# Designing an antibody Fv against a HIT domain-containing protein

The target is a HIT domain-containing protein from Acetobacteraceae.

Target sequence: MTDVIAQRVAAARCGSNPSVIGRMKSGWLVIGQTQPLPGYCQLLADPVVPTINDLKGEARAQYLADMAAVGDALLAVTDAVRINYETWCNLAPSLHTHIVPRYASEDPEKATRPAGTVYDYDAARPFSLEQDGPFMEAMRRYLDLA

Starting Fv, numbered sequentially along each chain: VH: QVQLQESGPGLVAPSQSLSITCTVSGFSLTRYAVNWVRQPPGKGLEWLGMILFDGETYYNSALKSRLSISKDNSKSQVFLKMNSLHTDDTARYYCARTDNGGMGYWGQGTTLTVSS VL: DIVLTQSPASLSASVGETVTITCRASGNVYNYLAWYQQKQGKSPQLLVYSASSLADGVPSRFSGSGSGTQYSLKINSLQPEDFGSYYCQHAVDPPWTFGGGTKLEIK

Modelled complex:
Amino acid sequence: MTDVIAQRVAAARCGSNPSVIGRMKSGWLVIGQTQPLPGYCQLLADPVVPTINDLKGEARAQYLADMAAVGDALLAVTDAVRINYETWCNLAPSLHTHIVPRYASEDPEKATRPAGTVYDYDAARPFSLEQDGPFMEAMRRYLDLA
Amino acid sequence: QVQLQESGPGLVAPSQSLSITCTVSGFSLTRYAVNWVRQPPGKGLEWLGMILFDGETYYNSALKSRLSISKDNSKSQVFLKMNSLHTDDTARYYCARTDNGGMGYWGQGTTLTVSS
Amino acid sequence: DIVLTQSPASLSASVGETVTITCRASGNVYNYLAWYQQKQGKSPQLLVYSASSLADGVPSRFSGSGSGTQYSLKINSLQPEDFGSYYCQHAVDPPWTFGGGTKLEIK
Repeated sequence: MTDVIAQRVAAARCGSNPSVIGRMKSGWLVIGQTQPLPGYCQLLADPVVPTINDLKGEARAQYLADMAAVGDALLAVTDAVRINYETWCNLAPSLHTHIVPRYASEDPEKATRPAGTVYDYDAARPFSLEQDGPFMEAMRRYLDLA
Repeated sequence: QVQLQESGPGLVAPSQSLSITCTVSGFSLTRYAVNWVRQPPGKGLEWLGMILFDGETYYNSALKSRLSISKDNSKSQVFLKMNSLHTDDTARYYCARTDNGGMGYWGQGTTLTVSS
Repeated sequence: DIVLTQSPASLSASVGETVTITCRASGNVYNYLAWYQQKQGKSPQLLVYSASSLADGVPSRFSGSGSGTQYSLKINSLQPEDFGSYYCQHAVDPPWTFGGGTKLEIK
């Protein structure tokens, strides 16, 4: 059965995924479905593979370079002070990396912990093209995706 | 400024082939998928297929043996070819660009009549 | 292939009324569900994408909802320009499909 990440990649390829910021060499850069921290993005591997270790050679190098490039864009576009890169794939077992901006303004009790353990992603503000459009456009410009 | 416009033969005999051209402007075919959709008189919409930014194609399962979609990126044209026409293929044919989770831009459509 | 069953097939209503049109999918479409309005003789126009997001320029009296296999389009306070045909369409894995349509007529 196809998991939610594979479905999002298929939708991205067909143009039906409104969260797509752009196509990178290794896959799709998308804004997170909710925004527990402003600018939360994901990199979704395309072709879909189960894990980062199923990528070999140049494909793996490209995926890692794309992860870092997204982080560079986030540091330029937001006031984030650090980027967390989180590759789990336990629940949805298709390769994707959460790319999470971290801010000096976060609650000190939460700022040093993994975002997923201290923020409720499901209850956070859903993304919207109206609110997040300018951020998405800035990311596209920085990464030369537009 | 995004526009799509269909052009086709209007009237075709049964068993012949159809070729319809979708000419687009205001966007690049290397960045957007284009769909073909038809509507028989007085009936609903039927998705025929699509061509993606990279040229990959998908087709309606019931019709795929008779359909071919292609494009010329430099001419901003998408082509629909359908073989072995039946009178049931009489319909208005649309092209439409995929945009933000739906088909946001449509052509005006062109009517095909399949009649002896 | 995913089949979309749209109901009702036709509906009569007066200006100012609120109506709801439903779309049931034969399998999960993961909220990749769009709604279109089509006036007689015109091309379809996108109203809603991603189940609940309004397309640009669509009045706020339209709203989409649902998840999984069941989706709805609601039109509050009908206006004269709202009469026409409505279609749902899924945009997850191809092949894509449309619902059978709902004709909304003035009473």

All structures and binding effects here are model predictions, and experiments might show something different.

## 1. Heavy-chain A33L and light-chain Y32I

Heavy-chain A33, in CDR-H1, grazes target C14, while light-chain Y32, in CDR-L1, rests against target A11, S16 and N17. Modelled with the target, the A33L/Y32I mutant is seemingly a much weaker binder. It has no reliable placement. Leucine may crowd C14, or isoleucine may cover less surface than the ring, but the paired swaps cannot be judged separately.

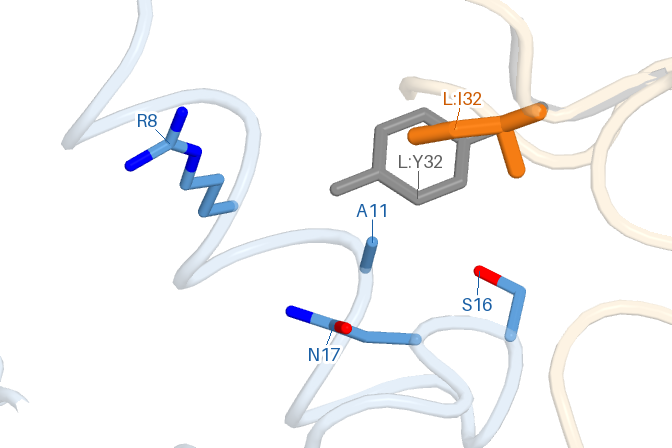
Light-chain Y32I laid onto the parent's pose near target R8, A11, S16 and N17, with the old side chain gray, the new one orange and target residues blue. The close-ups each come from a single predicted structure, whose polar contacts are dashed; some don't hold up in repeat predictions, and the text doesn't count them.

## 2. Heavy-chain F53L and light-chain Y30F

Heavy-chain F53, in CDR-H2, lies against target W28, and light-chain Y30, in CDR-L1, against target Q7. Together, F53L and Y30F make for a worse predicted binder. The pose becomes uncertain. Losing either the aromatic ring beside W28 or the hydroxyl near polar Q7 could be responsible.

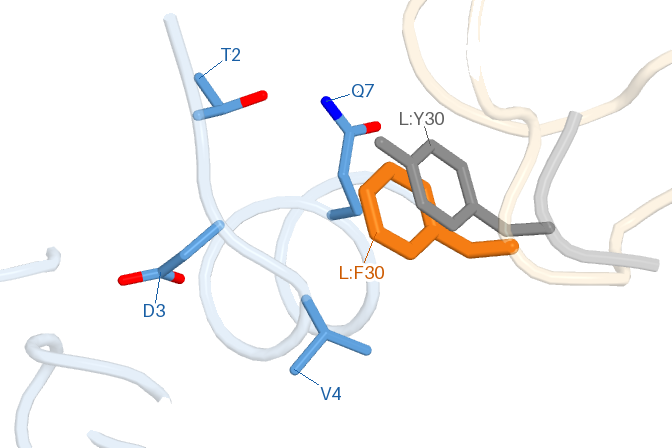
Light-chain Y30F with target T2, D3, V4 and Q7.

## 3. Heavy-chain D54V

Heavy-chain D54, in CDR-H2, forms a salt bridge with target R13. The predicted outcome for D54V is a large loss of affinity. The model finds no dependable binding arrangement. Valine cannot pair with arginine's positive charge, so the salt bridge probably matters, even though heavy-chain E56 also engages R13 in the parent sequence.

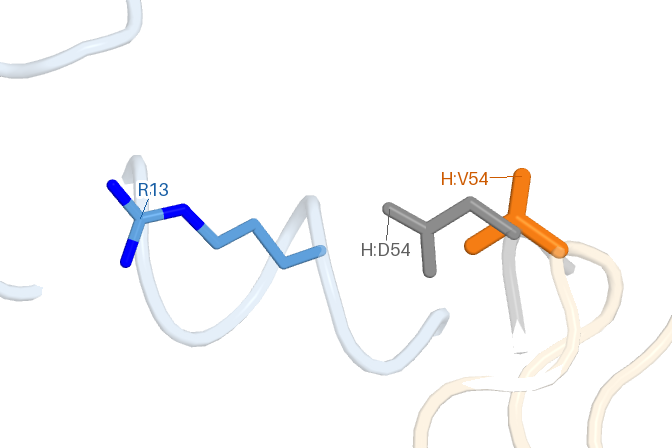
Heavy-chain D54V beside target R13.

## 4. Heavy-chain T98V

Heavy-chain T98, in CDR-H3, sits against target G15. The T98V mutant, modelled in the complex, appears to be a stronger binder and becomes the parent sequence. Valine keeps the G15 contact, while light-chain W96 loses its contact with target S16. No added contact explains the gain. Valine has threonine's shape with a methyl replacing the hydroxyl, which may be easier to bury against glycine.

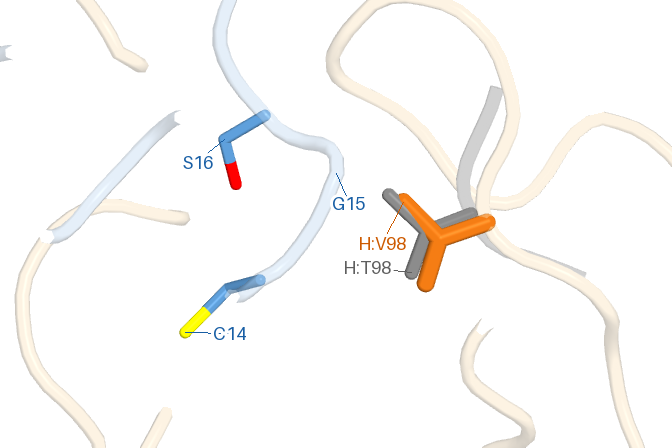
Heavy-chain T98V with target C14, G15 and S16.

## 5. Heavy-chain G101R and light-chain Y49I

Heavy-chain G101, in CDR-H3, makes a backbone-to-backbone hydrogen bond with target G15. Light-chain Y49, a framework residue, leans on target P18 and L129. Against the target, G101R with Y49I makes for a far worse predicted binder. No trustworthy pose emerges. Arginine may not fit where the backbones approach so closely, and isoleucine may not replace the ring; either could account for the loss.

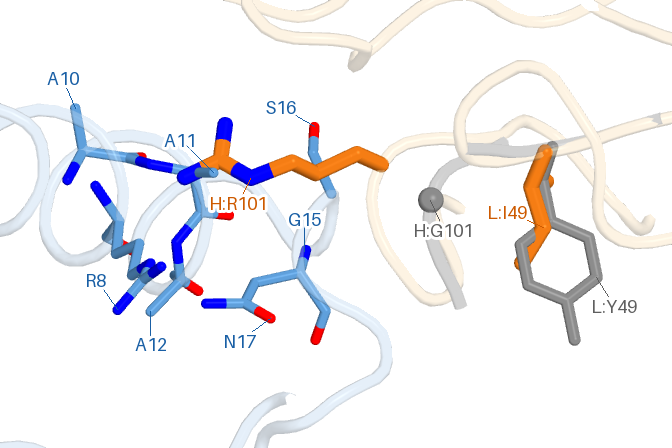
Heavy-chain G101R and light-chain Y49I laid onto the parent's pose, with target R8, A10, A11, A12, G15, S16 and N17.

## 6. Heavy-chain N100V

Heavy-chain N100, in CDR-H3, only brushes target G15, S16, P18 and L129 in the current parent. For N100V, the prediction is a gain of affinity, and the swap is carried forward. Valine settles against L129, and light-chain W96 regains its contact with target S16. A small hydrocarbon side chain probably suits the leucine better than a polar amide does.

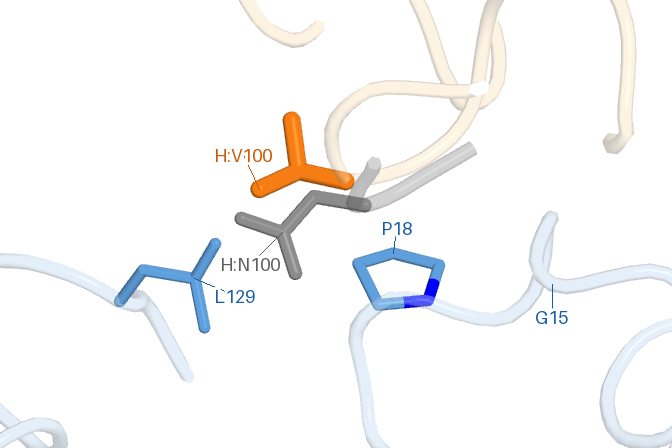
Heavy-chain N100V with target G15, P18 and L129.

## 7. Light-chain A91V and D93N

Both positions lie in CDR-L3, where A91 hydrogen-bonds through its backbone to target S16 and D93 contacts target A10. In the model, the A91V/D93N mutant is seemingly a stronger binder, so both swaps join the parent sequence. V91 keeps the hydrogen bond and adds packing against S16, while N93 only skims Q7 and A10. The gain could come from fuller packing, from removing a negative charge, or from both.

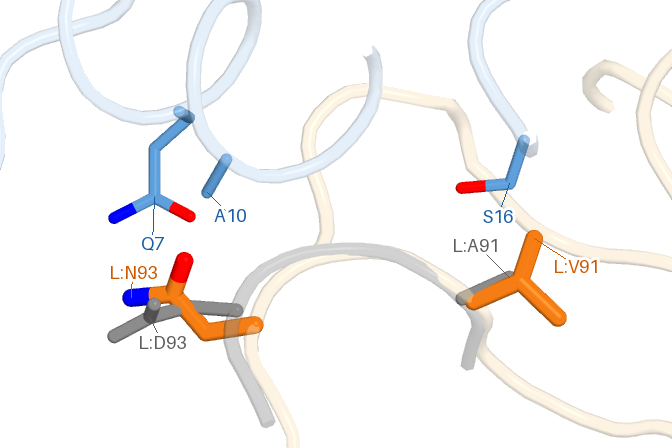
Light-chain A91V and D93N with target Q7, A10 and S16.

## 8. Light-chain Y32N

Light-chain Y32 now lies against target R8, A11, S16 and N17, and hydrogen-bonds to N17. Y32N makes for a much worse predicted binder. The model cannot place it with confidence. Asparagine can form hydrogen bonds, but it probably lacks the reach and broad face needed to span this junction of helix and loop.

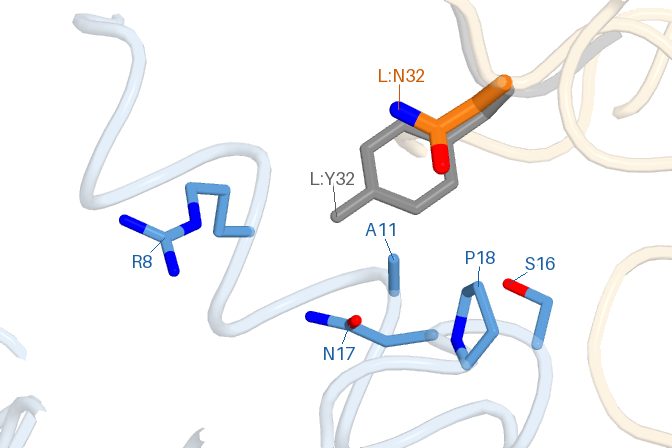
Light-chain Y32N with target R8, A11, S16, N17 and P18.

## 9. Light-chain N93S

Light-chain N93 has only glancing contact with target Q7 and A10. The predicted outcome for N93S is essentially no change in affinity, and the parent keeps asparagine. Serine does form a hydrogen bond to Q7. At the edge of an interface, such a bond may merely replace one with water and bring little net benefit.

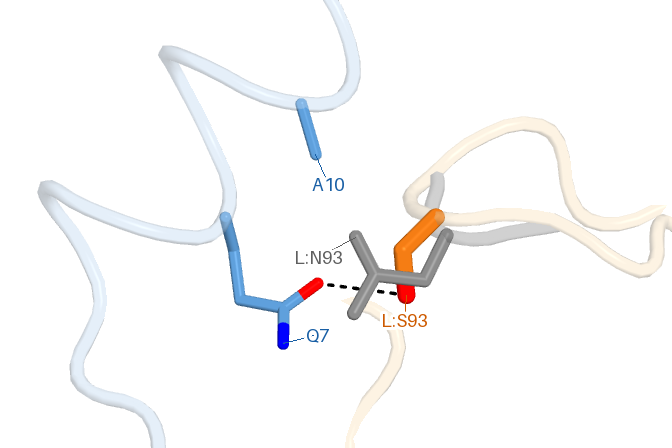
Light-chain N93S with target Q7 and A10.

## 10. Heavy-chain V100F and light-chain Y49H

Heavy-chain V100 contacts target L129, and light-chain Y49 contacts both P18 and L129. Modelled with the target, the V100F/Y49H mutant looks like a weaker binder. F100 still meets L129, but H49 loses it and scarcely reaches P18. The smaller, more polar histidine is a plausible cause, although phenylalanine's extra bulk may also contribute.

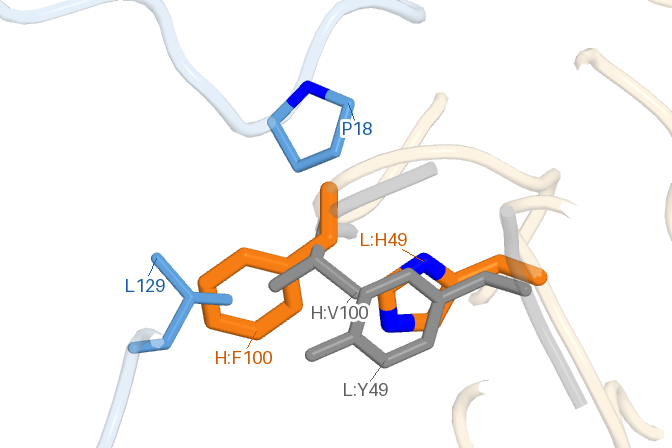
Heavy-chain V100F and light-chain Y49H with target P18 and L129.

## 11. Light-chain Y49M and W96Y

Light-chain Y49 covers target P18 and L129, while W96, in CDR-L3, covers target C14 and S16. The combination of Y49M and W96Y makes for a far worse predicted binder. Its binding arrangement is unresolved. One swap trades a rigid ring for a flexible chain and the other shrinks an aromatic surface, so either may loosen the fit.

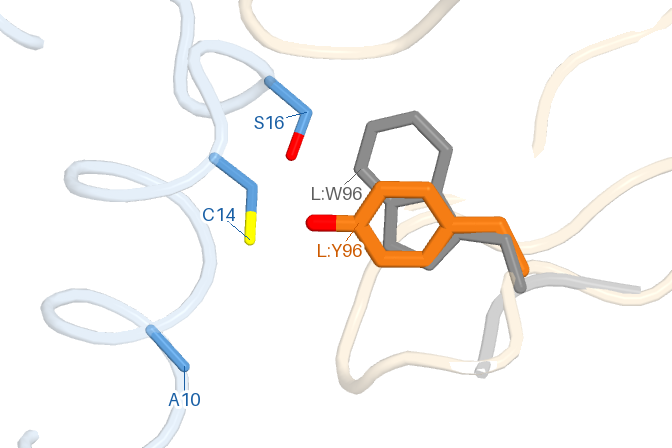
Light-chain W96Y laid onto the parent's pose, with target A10, C14 and S16.

## 12. Light-chain W96N

Here light-chain W96, which rests on target C14 and S16, changes alone. The prediction for W96N is a large loss of affinity. No reliable pose is found. A short amide probably leaves empty much of the space that the indole fills, suggesting that this site needs a broad, largely nonpolar side chain.

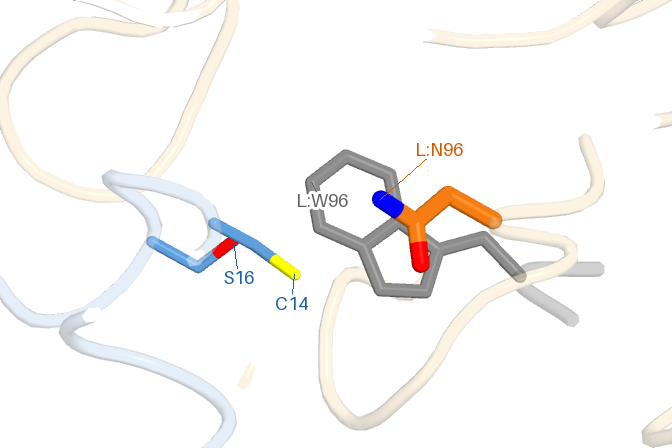
Light-chain W96N with target C14 and S16.

## 13. Heavy-chain M103L and light-chain Y32F

Heavy-chain M103, in CDR-H3, has no lasting target contact. Light-chain Y32 touches target R8, A11, S16 and N17, with a hydrogen bond to N17. The modelled M103L/Y32F mutant is seemingly a stronger binder and becomes the parent sequence.

F32 stays against R8, A11 and N17 but gives up the hydrogen bond and the S16 contact. L103 makes no steady contact either, while light-chain N93 now settles against target A10. Set beside Y32N, this suggests that the ring matters more than the hydroxyl. The gain itself cannot be assigned, since L103 might help indirectly by supporting its loop.

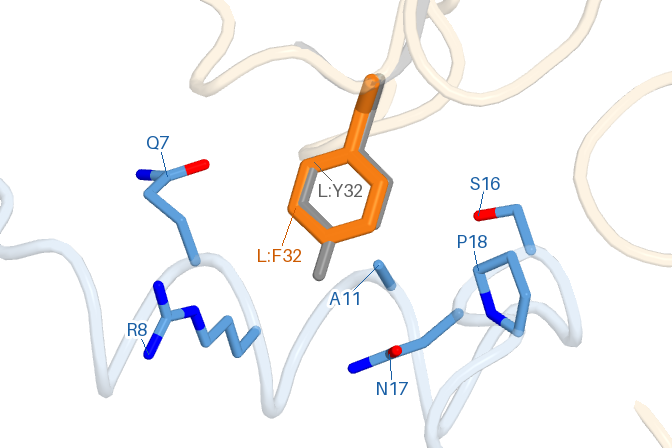
Light-chain Y32F with target Q7, R8, A11, S16, N17 and P18.

## 14. Light-chain Y49A

Light-chain Y49 still bridges target P18 and L129. Against the target, Y49A makes for a much worse predicted binder. Alanine holds no steady target contact, and light-chain N93 loses its packing against target A10. This single swap suggests that the tyrosine is needed to cover the nonpolar patch, consistent with the losses in mutants carrying isoleucine, histidine or methionine here.

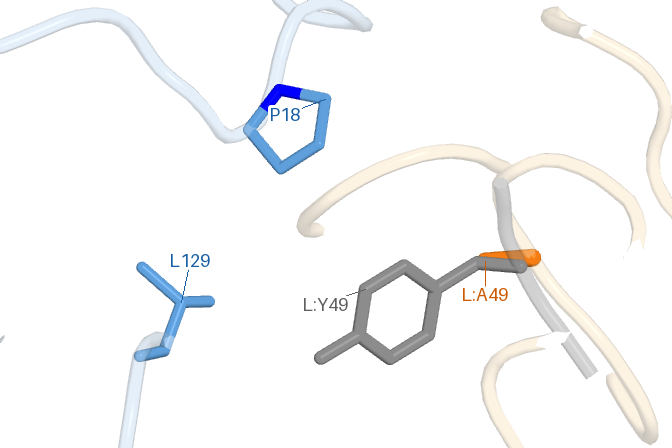
Light-chain Y49A with target P18 and L129.

## 15. Heavy-chain L52Y

Heavy-chain L52, in CDR-H2, nestles against target R13 and C14. The predicted outcome for L52Y is a large loss of affinity. The model gives no convincing placement. Tyrosine may be too long for this space and could disturb the nearby salt bridges to R13.

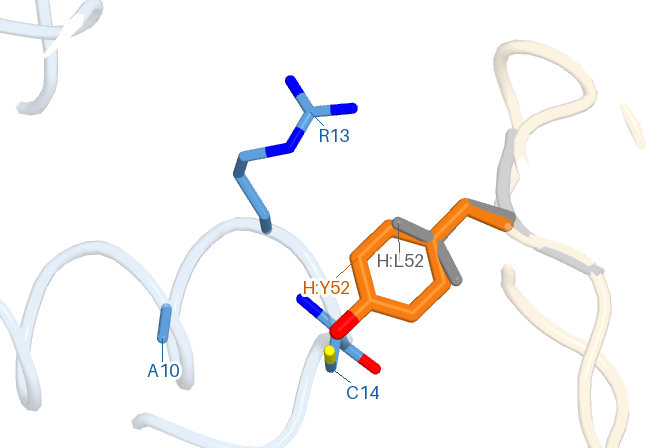
Heavy-chain L52Y laid onto the parent's pose, with target A10, R13 and C14.

## The best design

The best design is mutant 13, carrying heavy-chain T98V, N100V and M103L with light-chain Y32F, A91V and D93N. It is predicted to bind far better than the starting Fv, and its interface is modelled with confidence.

Final sequence: VH: QVQLQESGPGLVAPSQSLSITCTVSGFSLTRYAVNWVRQPPGKGLEWLGMILFDGETYYNSALKSRLSISKDNSKSQVFLKMNSLHTDDTARYYCARVDVGGLGYWGQGTTLTVSS VL: DIVLTQSPASLSASVGETVTITCRASGNVYNFLAWYQQKQGKSPQLLVYSASSLADGVPSRFSGSGSGTQYSLKINSLQPEDFGSYYCQHVVNPPWTFGGGTKLEIK

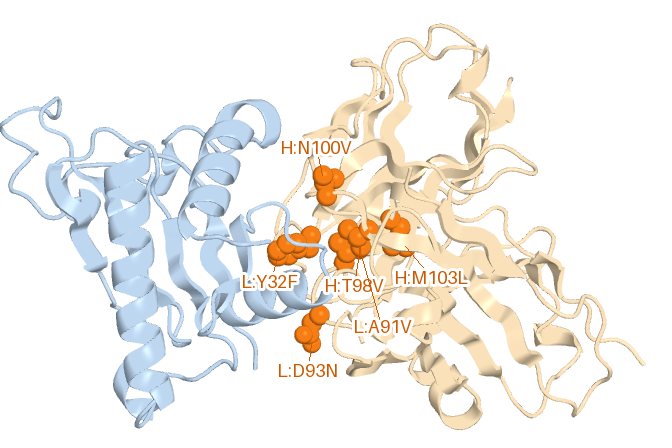
The final complex, with the target pale blue, the binder pale orange and side chains that differ from the start as orange spheres.

## What this target wants from a binder

The predicted interface centers on the target helix running through R13 and C14, the loop from G15 to P18, and nearby L129. At R13, the predictions favor acidic partners: heavy-chain D54 and E56, of which only D54 was tested. Around C14 they favor nonpolar packing, supplied by heavy-chain M50 and L52 and light-chain P94 and W96.

Aromatic side chains are favored at light-chain 32, against target R8, A11 and N17; at light-chain 49, where tyrosine covers P18 and L129; and at light-chain 96, where tryptophan covers C14 and S16. Compact valines suit heavy-chain 98 beside G15 and heavy-chain 100 beside L129. Light-chain V91 fits against S16, though its benefit was never isolated, and light-chain 93 accepts asparagine or serine.

The predictions argue against replacing these aromatics with small side chains, putting valine in place of heavy-chain D54, or enlarging heavy-chain L52 to tyrosine. More tentatively, since the evidence comes from paired swaps, they favor keeping heavy-chain A33 and G101 small.